# Designing a minibinder against a YjgF family protein

The binder covered a surface of a YjgF family translation initiation inhibitor from Cytophagales. This surface combined short helical stretches with loops, and mixed aromatic and aliphatic side chains with polar and charged groups. All structures and binding outcomes described here came from computational prediction, not from experiment.

Target sequence: MKRLLLAAALLGGAQLASAQTAAPAKSLNRQTFNLHAAGENQYGYAQAVLVGNTLYISGTVHPGKTMAEQVAGIYRTLEKTLAHHGLGFQHVVKENVYTVDLNAFPQENELRKKYYNGVYPTATWVEVKRLLMPSALVEIELIAMKPTP

Starting binder, a helical protein of 73 residues: RKMTKEQAEQLAELVREIEENGDSDDTAKKKMLDFFKEKGISRDLFNELFYYFQILRDEIDEFVDEIGQFAED

A model of the two together, with the target as the first chain:
């Protein structure tokens, strides 16, 4: 009997079993979008994840001296994220707004409404004690849906 | 501590150089952290500015415009 035959069988079996057990679940058709992959991987999040027809967009912040500047920058970033998936604000079904200043954020609502252009999401606006970024006044997350064929 | 106006301008120059060189995030982090250490600027401010640098890297002019908000009056 050849020693080579026994060694090949053992190595082959372990490799095949490992590959088969690593197969992804078919029920999660997940597609990840990174706006800036290196930074997002470092912090352990993605800008967006598409599962089936539903796009989950991470809470988004933008630097700015004022609520107005931060809100404007956030909606530009969200517009880019939606556009990458062929979507617009008319495809947004949920908006959550987290702000340290709930008196200031509503003053930016006309800009916000222009992005939605008459097609409004379900919405939650709440005041929080603080956000992760010390200079952040507001953070906005969205859920959007691709149209059904 | 906050940056001086001069330090904010120097940081803007450094960040533009990082982008011209095509530096990796790891190299950019090292260069920016060394700048903050050399100037005596707080680690907390480094963490915040490096986060914004990372999320605006493809729009670096927008990041550079915002550096001034972290400078002394």

The binder's third helix lay across the target's Tyr43, Met133 and Ser135, while its fourth ran past the target's His62 and Pro63. Mutations always refer to the binder, and each variant was compared with the parent sequence, meaning the best design up to that point.

## 1. E48I+E59A+E62R

Predicted binding was greatly reduced. In the parent, Glu48 hydrogen-bonded to the target's Ser135, while Glu59 and Glu62 formed salt bridges with its Lys80 and Arg76. The replacements could not supply these interactions, and Arg62 risked charge repulsion. No reliable complex emerged, and the individual effects could not be separated.

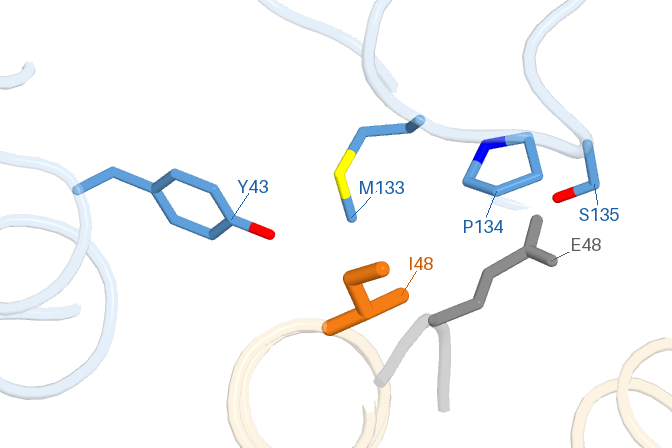
E48I near target Tyr43, Met133, Pro134 and Ser135, with the old side chain gray, the new one orange and target residues blue. Each close-up shows one of several predicted models, with close polar atoms joined by dashes; the text follows the consensus of the predictions, so the two can differ.

## 2. L56M

This mutation left predicted binding essentially unchanged. Leu56, in the third helix, rested against the target's Pro63, and methionine reached its His62 as well. Either hydrophobic side chain apparently served, and leucine stayed.

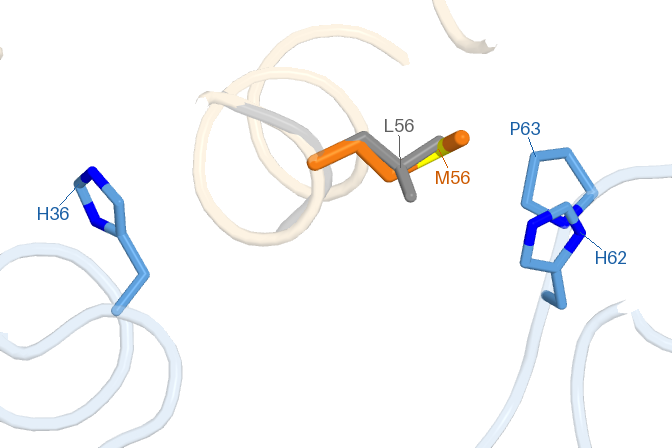
L56M beside target His36, His62 and Pro63.

## 3. E48N

Predicted binding fell sharply, with no dependable docking. Glu48 had lain against the target's Pro134 and hydrogen-bonded to both the backbone and side chain of Ser135. Asparagine is shorter and neutral, so it probably could not reproduce that arrangement.

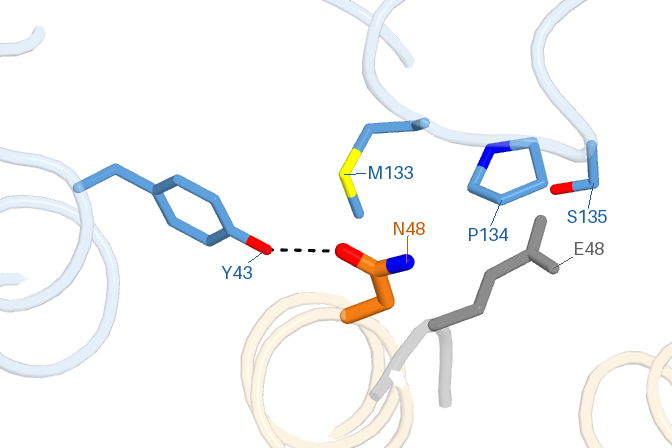
E48N beside target Met133, Pro134 and Ser135.

## 4. N47F

There was no appreciable change in predicted binding. Asn47, in the third helix, only grazed the target's Tyr43, whereas phenylalanine nestled against Tyr43, Leu132 and Met133. However, the binder shifted, and its Tyr51 lost contact with Tyr43 and a hydrogen bond to the target's Tyr45. Gains and losses may have cancelled, and the mutation was not kept.

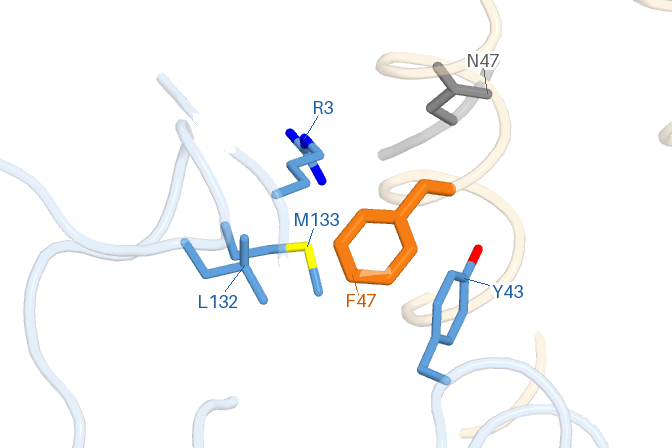
N47F among target Tyr43, Leu132 and Met133.

## 5. E66T

Predicted binding improved, making this the new parent sequence. Glu66, in the fourth helix, touched the target's Pro63 but sat near the target's Glu69. Threonine preserved the proline contact without the negative charge, probably relieving repulsion. The binder's Gln69 also gained a hydrogen bond to the backbone of target Gly64.

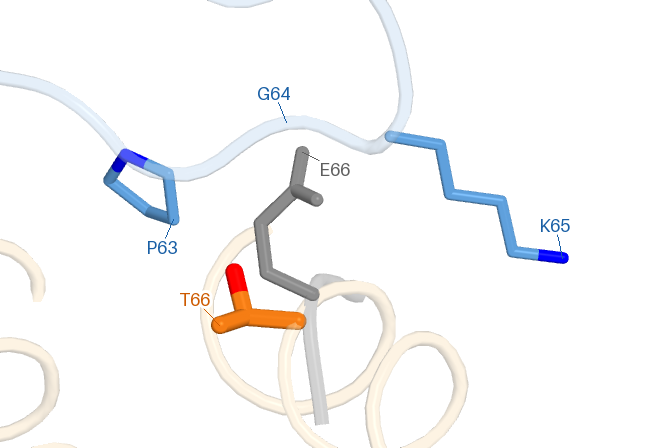
E66T near target Pro63, Gly64 and Lys65.

## 6. R1M+Y52E+Q54S+E62G

The variant showed greatly reduced predicted binding and no credible pose. Previously, Arg1 had touched the target's Pro134, Tyr52 had bridged its Pro63 and Ser135, Gln54 had made a backbone hydrogen bond with its His36, and Glu62 had engaged its His62 and Arg76. Losing the tyrosine ring or the salt bridge were plausible causes, but neither was isolated.

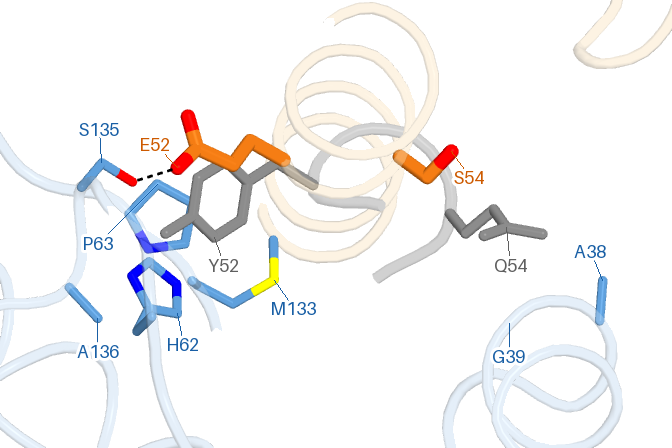
Y52E and Q54S with target Ala38, Gly39, Pro63 and Ser135.

## 7. R1Y+E48Q+F50E+Q69D

Predicted binding again dropped steeply, leaving the complex unresolved. Arg1 had contacted the target's Pro134, Phe50 had brushed its Gln42, and Gln69 had met its Gly64 and Lys65. Glutamine at 48 retained glutamate's length but not its charge, which may have weakened the hydrogen bonds to target Ser135, although the other mutations could also have been responsible.

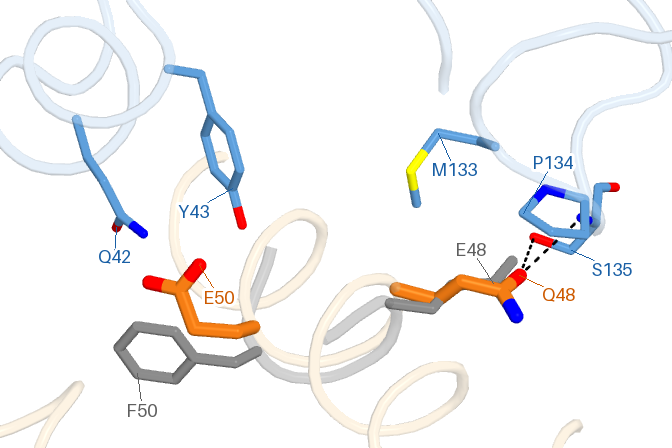
E48Q and F50E near target Gln42, Tyr43 and Ser135.

## 8. K29F+D44E+V64E

Together these reduced predicted binding. Phe29, in the second helix, lay against the target's Gln42, which lysine had scarcely reached. Positions 44 and 64 made no lasting target contact before or after. Elsewhere, Glu59 lost its salt bridge to target Lys80 and Glu62 its hydrogen bond to target His62, but the contacts did not reveal which mutation was responsible.

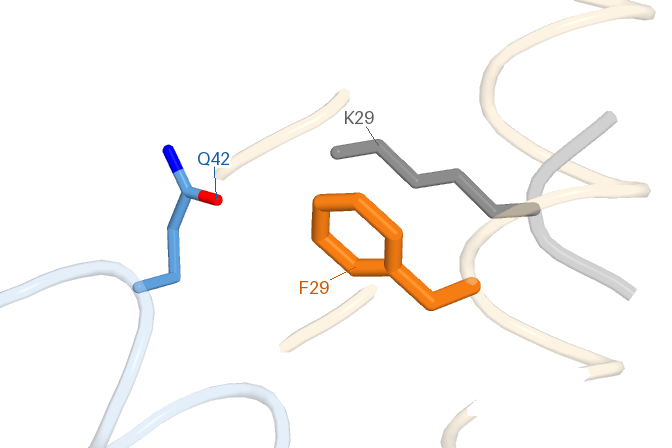
K29F beside target Gln42.

## 9. K29H+Y52N+I55E

A large reduction in predicted binding followed, and no convincing pose remained. Lys29 had been marginal, but Tyr52 had contacted the target's Pro63 and Ser135, and Ile55 its His36. Exchanging these third-helix residues for polar or charged ones probably removed useful nonpolar surface.

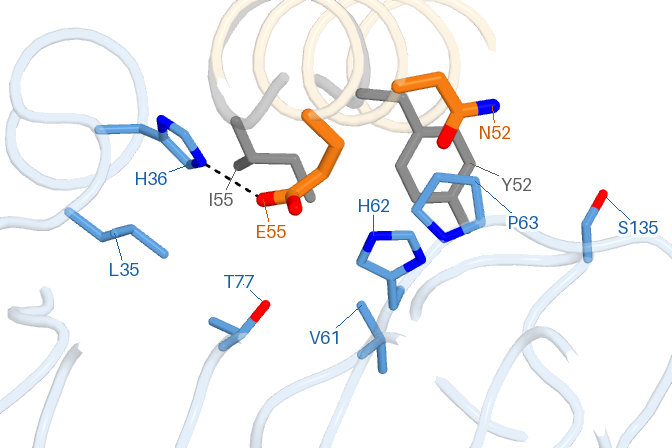
I55E and Y52N near target His36, Pro63 and Ser135.

## 10. E48N

On the parent carrying Thr66, this mutation also greatly reduced predicted binding. Glu48 had touched the target's Met133 and hydrogen-bonded to Ser135, whereas asparagine gave no trustworthy complex. The repeat reinforced the inference that glutamate's reach, charge or both mattered.

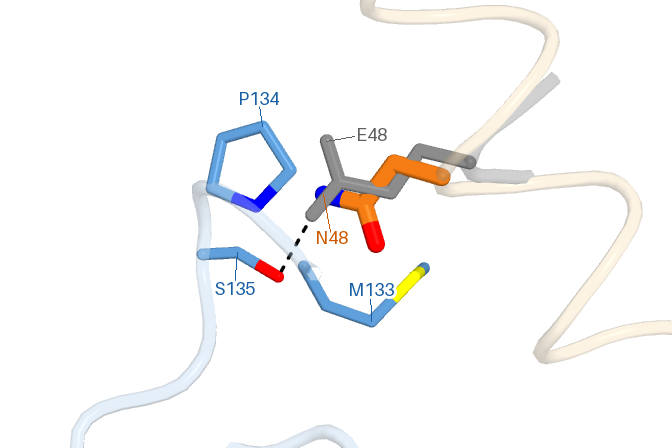
E48N with target Met133, Pro134 and Ser135.

## 11. Q54Y+E59Y+T66M+Q69Y

Predicted binding was reduced. Tyr54 spread over the target's Gly39, Gln42 and Tyr43, Tyr69 covered its His62, Pro63 and Gly64, and Met66 kept threonine's contact with Pro63. But Tyr59 traded the Lys80 salt bridge for contact with target His36, and the binder moved, breaking the hydrogen bond from its Tyr52 to Ser135. Added bulk apparently did not compensate for the lost polar interactions.

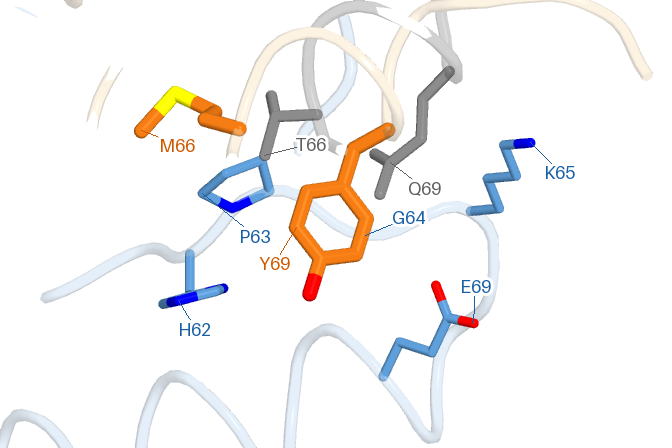
Q69Y and T66M near target His62, Pro63 and Gly64.

## 12. K29F+N47F+Y51I

This combination improved predicted binding and became the parent sequence. Where lysine and asparagine had made only glancing contacts, Phe29 met the target's Gln42 and Tyr43, and Phe47 its Tyr43, Leu132 and Met133. Ile51 gave up tyrosine's hydrogen bond to target Tyr45 but lay against Tyr43 and Met133. Neither phenylalanine had produced an improved variant before, so the smaller isoleucine may have let them form a hydrophobic cluster around Tyr43.

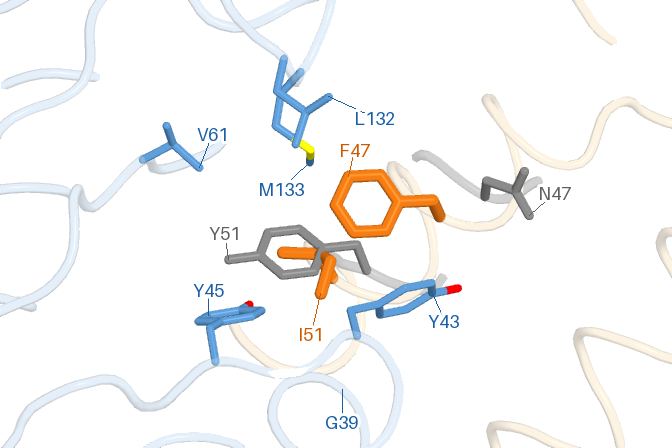
Y51I and N47F among target Tyr43, Tyr45, Leu132 and Met133.

## 13. F46Q+F50Q+Q54G

Predicted binding improved further, and these third-helix mutations were carried forward. Position 46 remained peripheral, while Gln50 contacted the target's Tyr43 instead of the Ala38 that phenylalanine had touched. Gly54 gave up glutamine's contact with target His36 and its hydrogen bond to Gly39. The binder's Phe29 now reached Ala38 and Gly39, suggesting that smaller neighbours had made room for it.

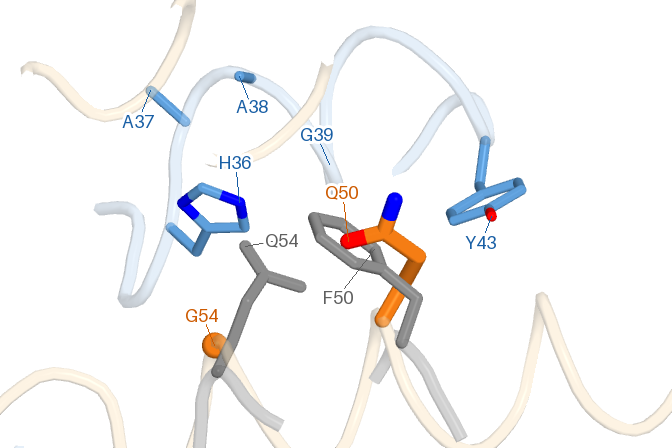
Q54G and F50Q near target His36, Ala38, Gly39 and Tyr43.

## 14. F29Q+F47N+I51F

Predicted binding was severely reduced, and the binder could not be placed with confidence. All of the replaced residues had contacted the target's Tyr43. Polar amides at 29 and 47, with a bulkier ring at 51, presumably dismantled that hydrophobic cluster.

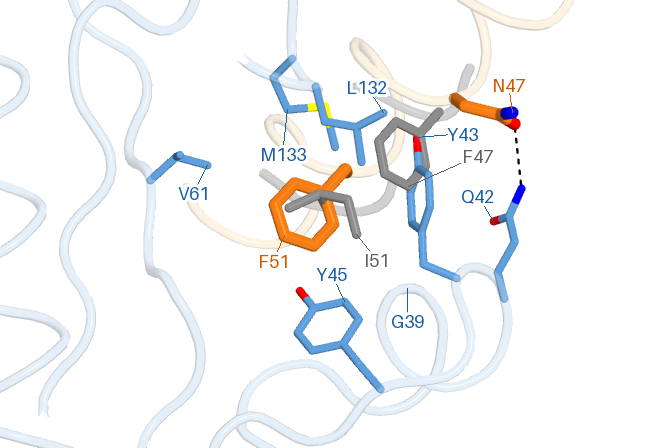
I51F and F47N near target Tyr43, Tyr45, Leu132 and Met133.

## 15. D34K+D44E+D58E+Q69M

With improved predicted binding, this variant became the parent sequence. Met69, in the fourth helix, lay along the target's Gly64 and Lys65, where glutamine had touched only Lys65. Positions 34 and 44 stayed off the interface, and Glu58 lost aspartate's salt bridge to target Lys80. Methionine's nonpolar contact may have helped, but it was not tested alone.

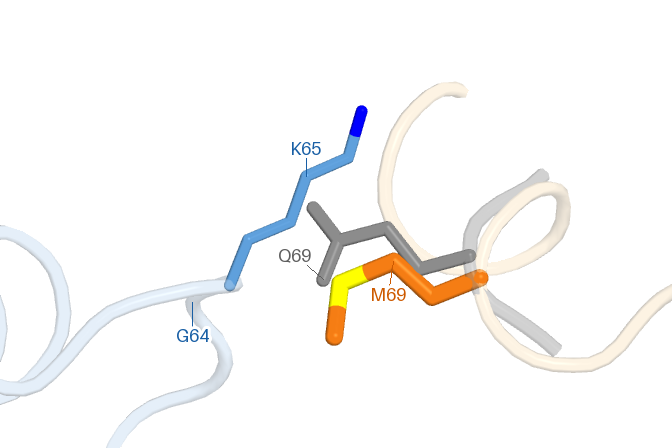
Q69M beside target Gly64 and Lys65.

## 16. F47E+I51F+L56Y

These mutations greatly reduced predicted binding. Glu47 lost phenylalanine's contacts with the target's Leu132 and Met133 and hardly reached Tyr43. Phe51 added contact with target Val61, but the binder shifted, and Tyr56 only skimmed the target's His62 and Pro63, where leucine had sat closely. A charge at the hydrophobic patch and oversized neighbours probably spoiled the fit.

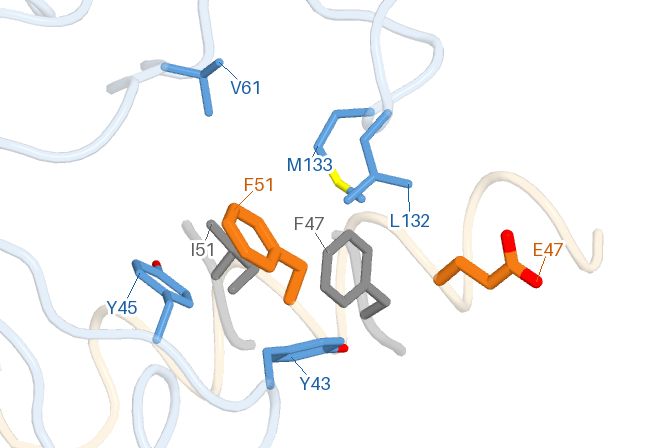
I51F and F47E near target Tyr43, Val61, Leu132 and Met133.

## What the target wants from a binder

Variant 15 was the best design, with a confidently modelled interface and predicted binding greatly improved over the start.

Final sequence: RKMTKEQAEQLAELVREIEENGDSDDTAFKKMLKFFKEKGISRELQFELQIYFGILREEIDEFVDTIGMFAED

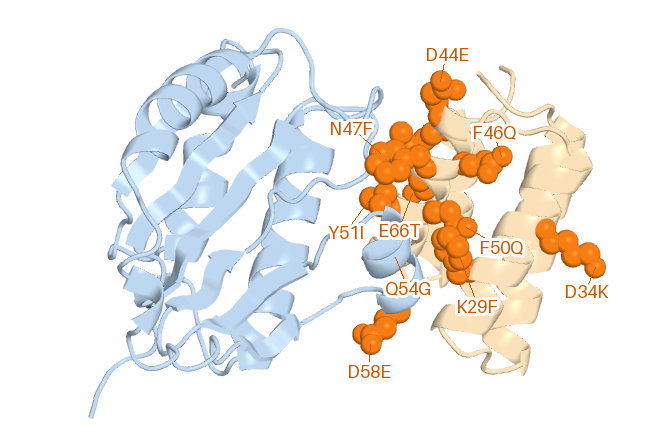
The final complex, with the target pale blue, the binder pale orange and side chains differing from the start shown as orange spheres.

The predictions favored a hydrophobic cluster of binder Phe29, Phe47 and Ile51 around the target's Tyr43, extending to its Leu132 and Met133, with glycine nearby at binder position 54. They favored glutamate at 48 for hydrogen bonding to target Ser135, the best-supported single requirement, with Tyr52 linking that serine to target Pro63. Along the target loop from Val61 to Lys65, they favored uncharged binder side chains: Ile55, leucine or methionine at 56, Thr66 and Met69. The binder's Glu59 and Glu62 complemented target Lys80 and Arg76, though neither was tested alone.

The predictions argued against replacing Glu48 or placing negative charge at 66. Less directly, since these came in combinations, they disfavored losing the ring at 52, making 29 and 47 polar once the cluster had formed, and crowding 51, 54 or 56 with aromatic rings.